Mutating a nanobody against an acyl carrier protein

The target is acyl carrier protein from Eisenbacteria bacterium: MDDVLTQQVFSALAKVKPGVGEGLTAERTLESLGLDSLDTITLLFELEDQVGVSIPDEEARSARTVGDVIECIRRLKRVVAAGP

The starting nanobody, numbered sequentially like the target: QVQLQESGGGLVQPGGSLRLSCAASGSIFRINRMGWYRQAPGKQREQVATIRDSGITLYADSVKGRFTISRDNAKNTVYLQMNSLKPEDTAVYYCNAFAEIEPGVTEQSWGQGTQVTVSS

The two are predicted to dock like this:
């Protein structure tokens, strides 16, 4: 699936950890990408910048795979689009 | 819905200091993240410093040790203390915020920018 959100998440990951762009799939675990604590914080800020929504710290801590990140953001964007 | 107003920009000599302020107003449940970005003529806008409501900060490498971000949650205001300024810091500085207008419903907002010029 090559939707805009997936591309944004892949782009943010590649920016934070150059070289991981090869073989990125939703099934990859964040651990397997070699992200340390600083990388993870940087990724969080980068994702928020790219998609325009804030990601609560609890949601960020619960994500295990790239797909978890994508679905978390998709859910957050649906809430914003639905409005109050 | 959320308005950001920057202040504190100006002209300063190399080695000098400035303190930027940005106050948020409007329909705000809470502000999750505030920060500063800058854009020099002919360059892309870049992140300078950001701070979350948790207190977690991120700084651009070029400003580490010289700039300090802080926030006053009671006033919905973020500050950027800029010390040891260099000509390379010359840019329009923009305030940025991610605010909740309702629990879980966030919006990103930008200020109009404030000019910082570091020149001898």
């Amino acid at each position: 699936m090559d939707d805009v959100l997936t591309q944004q998440v892949f782009s943010a990951l590649a920016k934070v950890k150059p070289g991981v762009g090869e073989g990125l799939t939703a099934e990859r675990t964040l651990e397997s990408l070699g992200l340390d604590s600083l990388d993870t914080i940087t990724l969080l800020f980068e994702l928020e910048d790219q998609v325009g929504v804030s990601i609560p710290d609890e949601e960020a801590r619960s994500a295990r795979t790239v797909g978890d990140v994508i679905e978390c953001i998709r859910r957050l964007k649906r809430v914003v689009a639905a409005g109050p | 819905q959320v308005q950001l107003q920057e202040s504190g920009g100006g002209l300063v000599q190399p080695g000098g200091s400035l303190r930027l302020s940005c106050a948020a107003s409007g329909s705000i449940f809470r502000i999750n993240r505030m920060g500063w970005y800058r854009q020099a003529p002919g360059k892309q806008r870049e992140q300078v410093a950001t701070i979350r409501d948790s207190g977690i900060t991120l700084y651009a490498d070029s400003v580490k040790g010289r700039f300090t971000i802080s926030r006053d949650n009671a006033k919905n205001t973020v500050y950027l203390q800029m010390n040891s300024l260099k000509p390379e810091d010359t840019a329009v500085y923009y305030c940025n915020a991610f605010a909740e207008i309702e629990p879980g419903v966030t919006e990103q907002s930008w200020g109009q920018g404030t000019q910082v010029t570091v020149s001898s």

All structures, and all calls on whether binding rises, falls or holds, are computed rather than measured.

The first mutant is E102F+Q108T, both in CDR3. E102 only grazes target P84, and Q108 grazes target G52. With these applied, predicted binding is reduced, so the starting design remains the baseline. The mutant cannot be placed reliably on the target, and such light original contacts don't explain why.

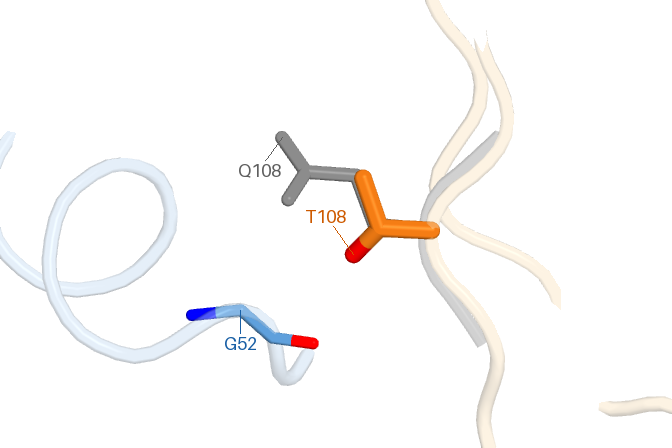
Q108T near target G52, overlaid on the earlier pose, with the old side chain gray, the new one orange and target residues blue. Dashes in these pictures mark polar contacts in a single prediction; the description keeps to bonds found in a majority of the models.

Next is R52W+F98P. R52, in CDR2, forms salt bridges with target E48 and D57, hydrogen bonds to the I55 backbone and lies against L44 and F45. F98, in CDR3, covers target E48, G52, V53 and S54. Benchmarked against the baseline, this mutant ranks far lower for predicted binding, with no dependable pose. Tryptophan cannot pair with the acids, and proline loses the aromatic face while constraining the backbone, so either could be responsible.

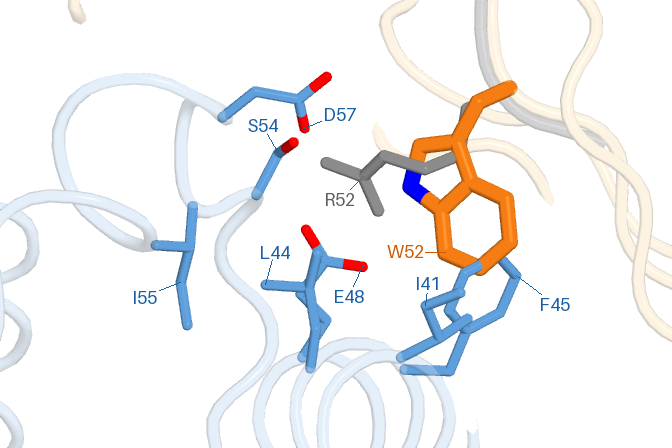
R52W overlaid on the earlier pose, with target L44, F45, E48, I55 and D57.

In R33K+I56F, the CDR1 arginine being replaced pairs with target E48 and D49, rests on F45 and E48, and hydrogen bonds to the F45 backbone. I56, in CDR2, sits against target I41. Introducing the pair sharply lowers predicted affinity and leaves the binding mode uncertain. Lysine keeps the charge but lacks the flat guanidinium group that can engage several partners at once. The bulkier phenylalanine may also contribute.

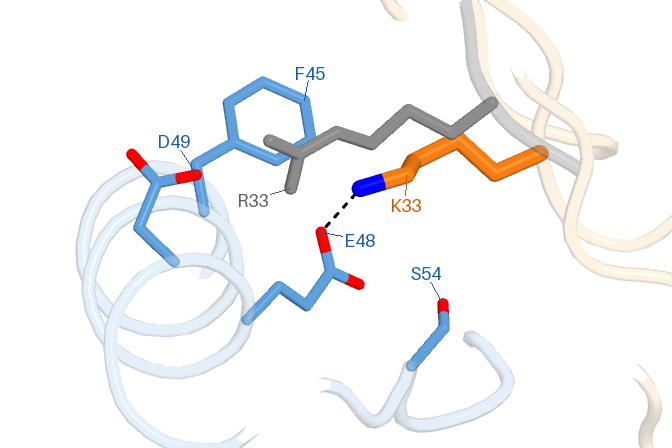
R33K with target F45, E48, D49 and S54.

R33K+E102Q alters that same arginine, along with the glutamate that brushes target P84. After these mutations, the binder is expected to show a large loss in affinity, again without a reliable pose. Since E102Q is a mild change at a marginal contact, the shared R33K is the likelier cause, which suggests that positive charge alone is not enough here.

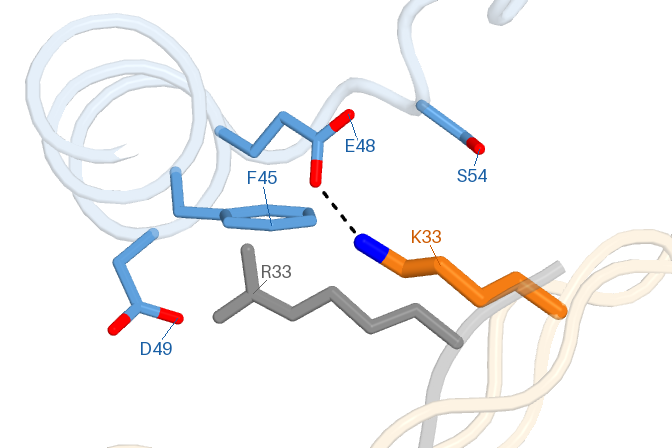
R33K, from R33K+E102Q, with target F45, E48 and D49.

F98T+T106M changes the ring covering target E48 and G52 through S54, plus a CDR3 threonine that touches target S54 and hydrogen bonds to its backbone. In the model, this appears to impair binding severely, and no trustworthy complex emerges. Threonine offers much less surface than phenylalanine and methionine has no hydroxyl, so both may weaken the hold on that target loop.

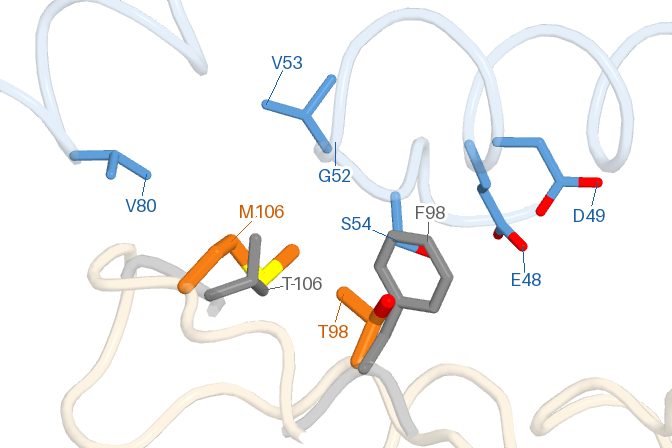
F98T+T106M with target E48, G52, V53 and S54.

I56T+F98I replaces the binder's contact with target I41 and the ring over the target loop. Predicted binding for this mutant is diminished, and its placement is unclear. Threonine is smaller and more polar than isoleucine, and a branched chain at 98 may cover the loop less well than a flat ring. The effects can't be separated.

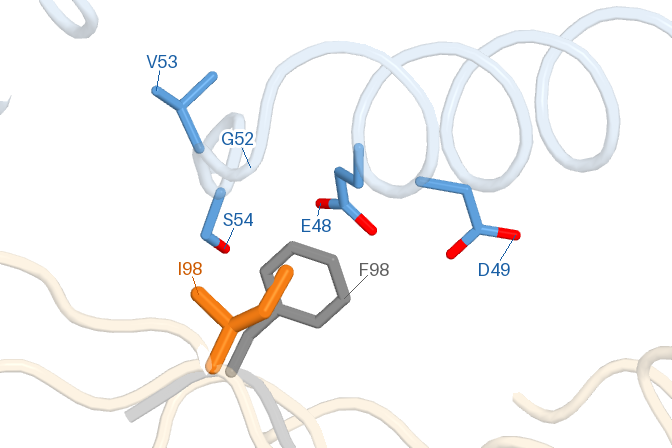
F98I with target E48, G52, V53 and S54.

E102R+V105G falls within CDR3, where E102 skims target P84 and V105 has no consistent target contact. With both applied, predicted binding is enhanced, and this becomes the baseline. R102 now settles against target P84, while G105 still makes no lasting contact. Swapping an acid for a long, positive side chain plausibly suits this acidic target, but glycine could also help by letting the loop bend differently.

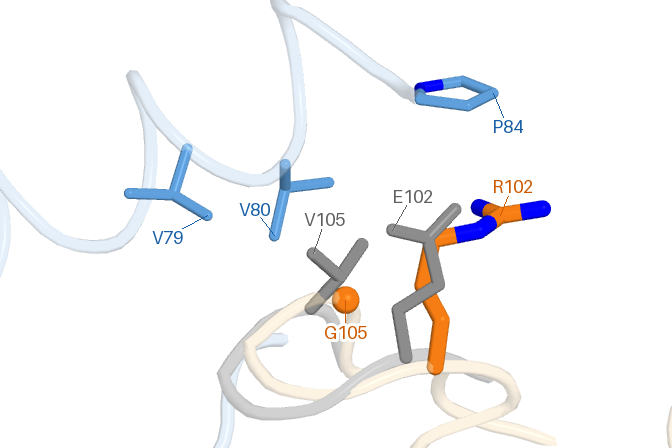
E102R+V105G with target V79, V80 and P84.

Q108R changes a glutamine that lightly touches target D49 and G52. Benchmarked against the baseline, it ranks about equally for predicted binding and is not kept. The arginine hydrogen bonds to the target D49 backbone and leans on G52. These added contacts bring no clear gain, perhaps because ordering a long, flexible side chain has a cost.

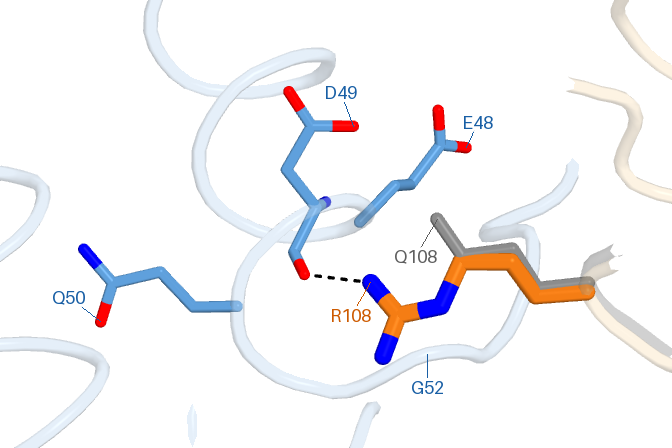
Q108R with target E48, D49, Q50 and G52.

L58N alters a CDR2 leucine that lies against target F45. Introducing it lowers predicted affinity, and the pose becomes unreliable. As a single mutation it is easier to read: a polar amide is probably a poor substitute for leucine's hydrophobic surface beside the phenyl ring.

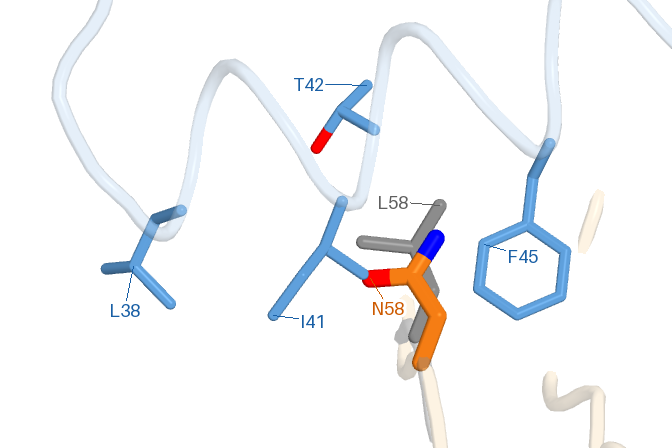
L58N with target L38, I41, T42 and F45.

L58A+F98G trims both the leucine on target F45 and the phenylalanine over the target loop. After this, the binder is predicted to suffer a large loss in affinity, and it finds no convincing position. Alanine leaves only a methyl group and glycine no side chain, so the likely cause is lost packing at either site or both.

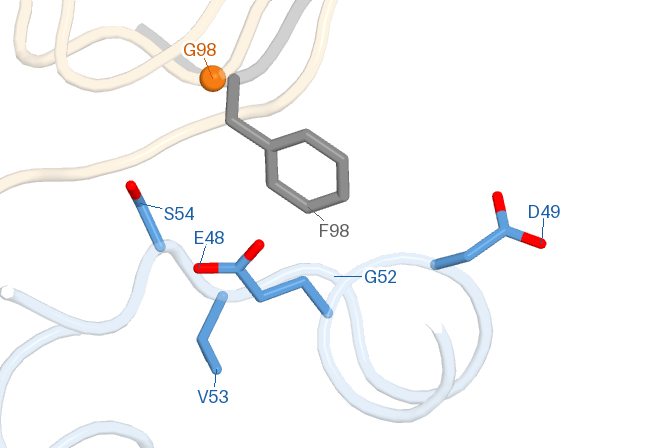
F98G with target E48, G52, V53 and S54.

R52F+R102K replaces the arginine bridging target E48 and D57 and the one resting on target P84. The modeled effect is a severe impairment of binding, with no credible pose. Phenylalanine might suit nearby target L44 and F45, but it cannot supply salt bridges. That makes R52F the main suspect, though R102K is not tested alone.

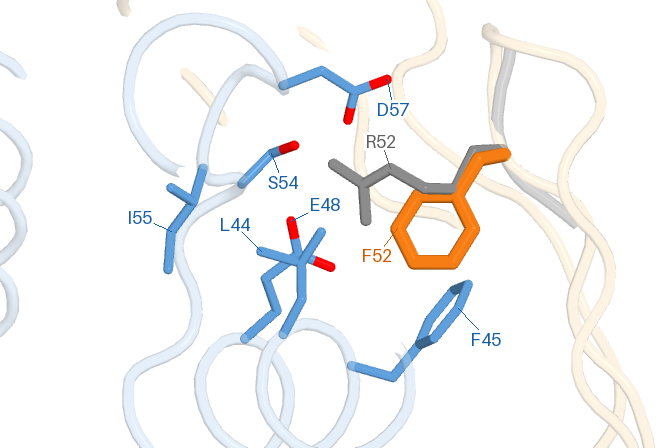
R52F overlaid on the earlier pose, with target L44, F45, E48, I55 and D57.

T50L changes a CDR2 threonine that touches target F45. For this mutant, predicted binding is enhanced, and it becomes the baseline. L50 still meets F45, and the binder's framework Q47 gains a hydrogen bond to target D49. The larger, fully nonpolar leucine probably fits the ring better, and may seat the neighboring framework more favorably.

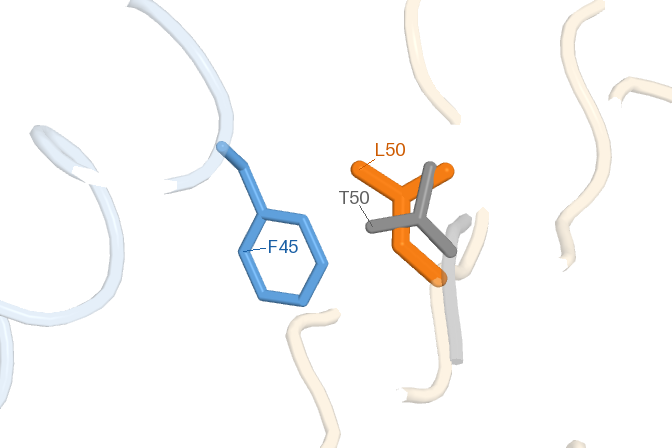
T50L with target F45.

In R30W+I56H, the original R30 of CDR1 just reaches target P56, and I56 rests on target I41. With these applied, binding is expected to be reduced. W30 has no steady partner, H56 still contacts I41, and binder N32 loses its hydrogen bond to target S54. A more polar neighbor for I41 could be the problem, as could a shift in CDR1 or the loss of its positive charge.

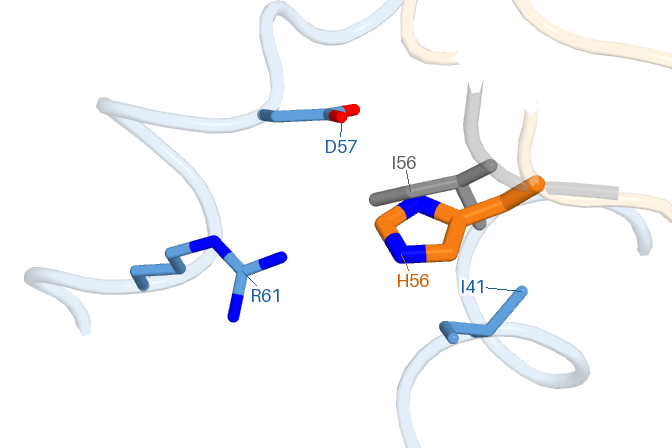
I56H with target I41, D57 and R61.

G104D+Q108R changes a CDR3 glycine that skims target V79 and V80 and the glutamine that grazes target D49. Against the baseline, it ranks about equally for predicted binding and is not kept. D104 only brushes V79, and R108 again hydrogen bonds to the D49 backbone. Since Q108R was neutral earlier, position 104 seems to tolerate aspartate without benefiting from it.

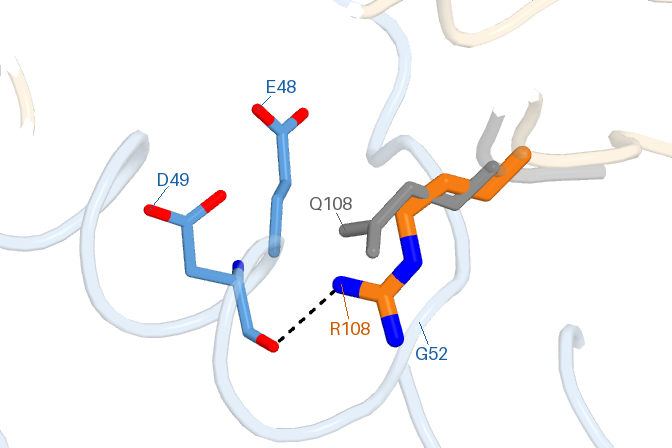
Q108R, from G104D+Q108R, with target E48, D49 and G52.

D53Y+Q108R replaces a CDR2 aspartate lying near the similarly charged target D57, along with the glutamine beside target D49. Introducing the pair raises predicted affinity, making this the baseline. Y53 touches D57 only lightly, while R108 rests on target D49 and hydrogen bonds to the E48 and D49 backbones. Binder R30 gains a salt bridge to target E58, and binder R52 now also lies against D57. Because Q108R gave no gain before, relief of charge repulsion by D53Y is the likely explanation, although the mutations may cooperate.

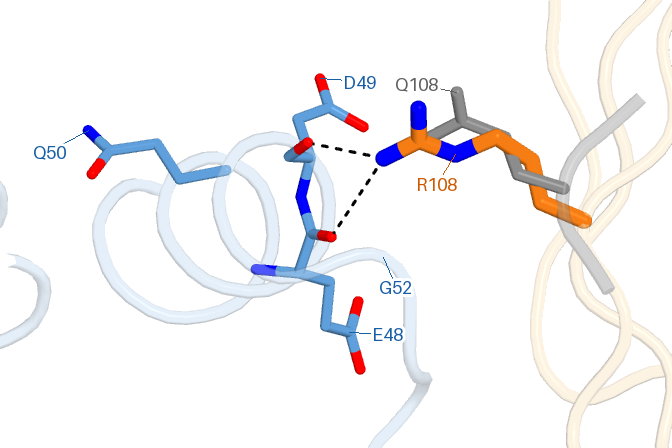
Q108R, from D53Y+Q108R, with target E48, D49, Q50 and G52.

R52L changes only the arginine that spans target E48 and D57, bonds to the I55 backbone and lies along L44 and F45. After this mutation, the binder is expected to show a large loss in affinity, with no reliable pose. This isolates position 52 and agrees with the tryptophan and phenylalanine mutants: hydrophobic bulk apparently cannot replace arginine's charge and hydrogen bonds.

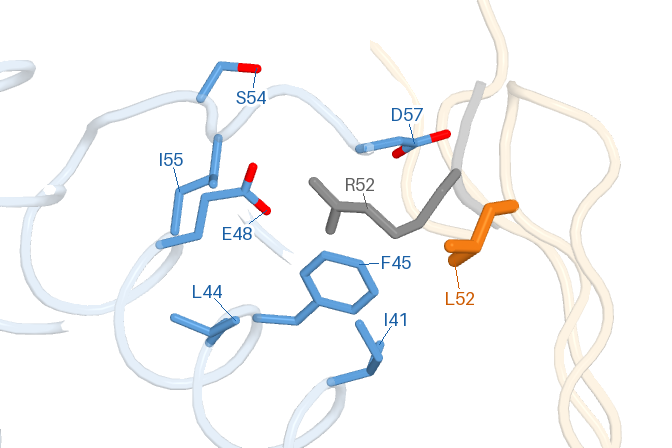
R52L with target L44, F45, E48, I55 and D57.

R108Y replaces the arginine bonded to the backbones of target E48 and D49. In the model, it appears to impair binding severely. Y108 merely grazes D49. Binder N32 also stops resting on target S54, and binder Q47 and R102 lose their hydrogen bonds to target D49 and the V79 backbone, respectively. Since uncharged glutamine served about as well as arginine earlier, lost charge is unlikely to be the whole story. The rigid ring may disturb the wider fit.

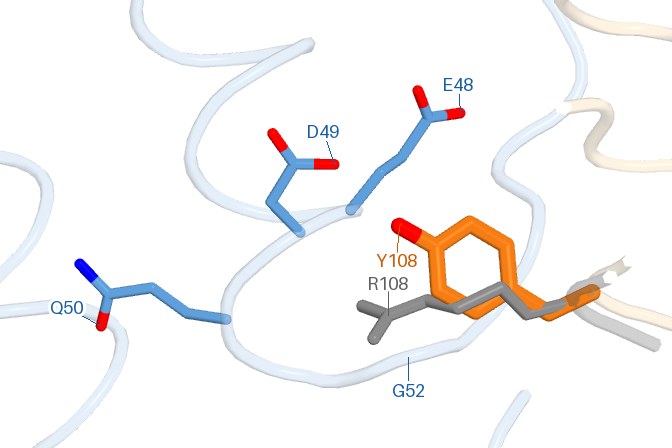
R108Y with target E48, D49, Q50 and G52.

In L58Y+R102V, the original leucine contacts target T42 and F45, and the arginine rests on target P84 while hydrogen bonding to the V79 and G83 backbones. Predicted binding for this mutant is diminished. Y58 keeps F45 but loses T42, and V102 makes only glancing contact with P84. Binder Y37 gains some packing against target D49, but that apparently does not offset the losses. Either mutation could account for the drop.

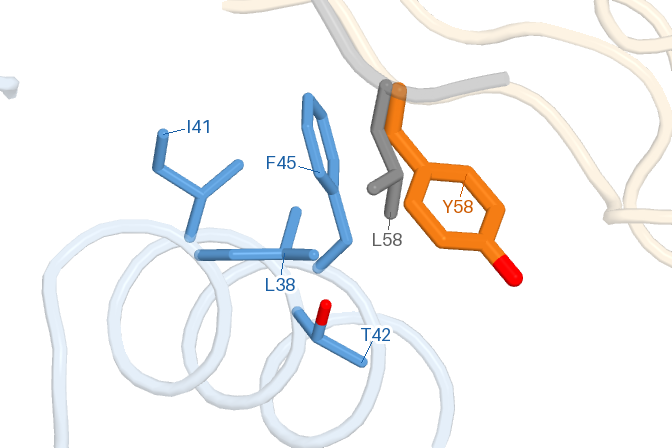
L58Y with target L38, I41, T42 and F45.

I56R+F98I changes the isoleucine on target I41 and the ring across target E48 and G52 through S54. With these applied, predicted binding is greatly reduced. R56 still touches I41, but I98 keeps only S54. Binder R52 picks up target I41 and binder R108 forms a salt bridge with target D49. Meanwhile, binder N32 and R33 lose their packing on target S54 and E48, respectively, and binder Y37 loses its hydrogen bond to D49. The drop exceeds that of I56T+F98I, hinting that a long, charged residue suits position 56 poorly, though the baselines differ.

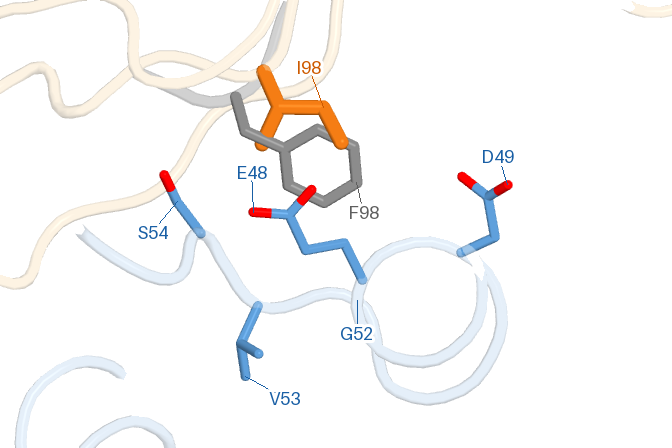
F98I, from I56R+F98I, with target E48, D49, G52, V53 and S54.

The best design overall carries T50L+D53Y+E102R+V105G+Q108R. It ranks far above the start for predicted binding, and its modeled interface is moderately confident.

Its sequence is: QVQLQESGGGLVQPGGSLRLSCAASGSIFRINRMGWYRQAPGKQREQVALIRYSGITLYADSVKGRFTISRDNAKNTVYLQMNSLKPEDTAVYYCNAFAEIRPGGTERSWGQGTQVTVSS

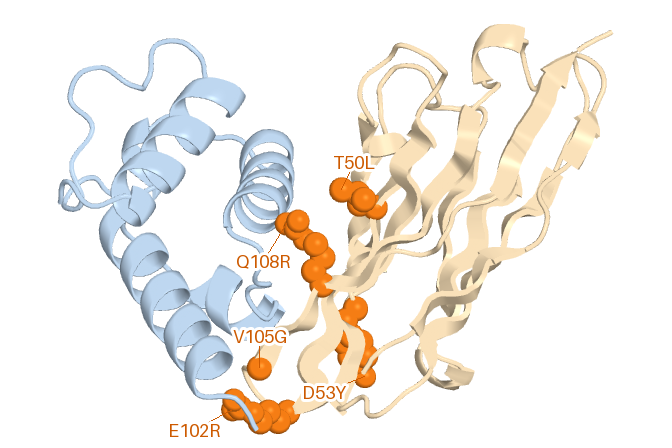
The final complex, with the target pale blue, the binder pale orange and the side chains that differ from the start as orange spheres.

For this target, the predictions favor a binder that meets the acidic residues with arginines and covers the hydrophobic patch beside them. Binder R52 pairs with target E48 and D57, and R33 with E48 and D49, with R30 reaching E58 at the edge. Leucines at binder positions 50 and 58 suit target F45, and I56 suits I41. Binder F98 supplies a flat face over the target's G52 to S54 loop, while N32 and T106 hydrogen bond to target S54, and Y37 and Q47 to D49. Arginine at binder 102 reaches the target's C-terminal end, and position 108 accepts arginine or glutamine.

The predictions argue against an acid at binder 53, hydrophobic replacements for R52, asparagine at 58 and tyrosine at 108. They also disfavor lysine at 33, replacing I56 and shrinking F98, although the evidence for those comes only from paired mutations.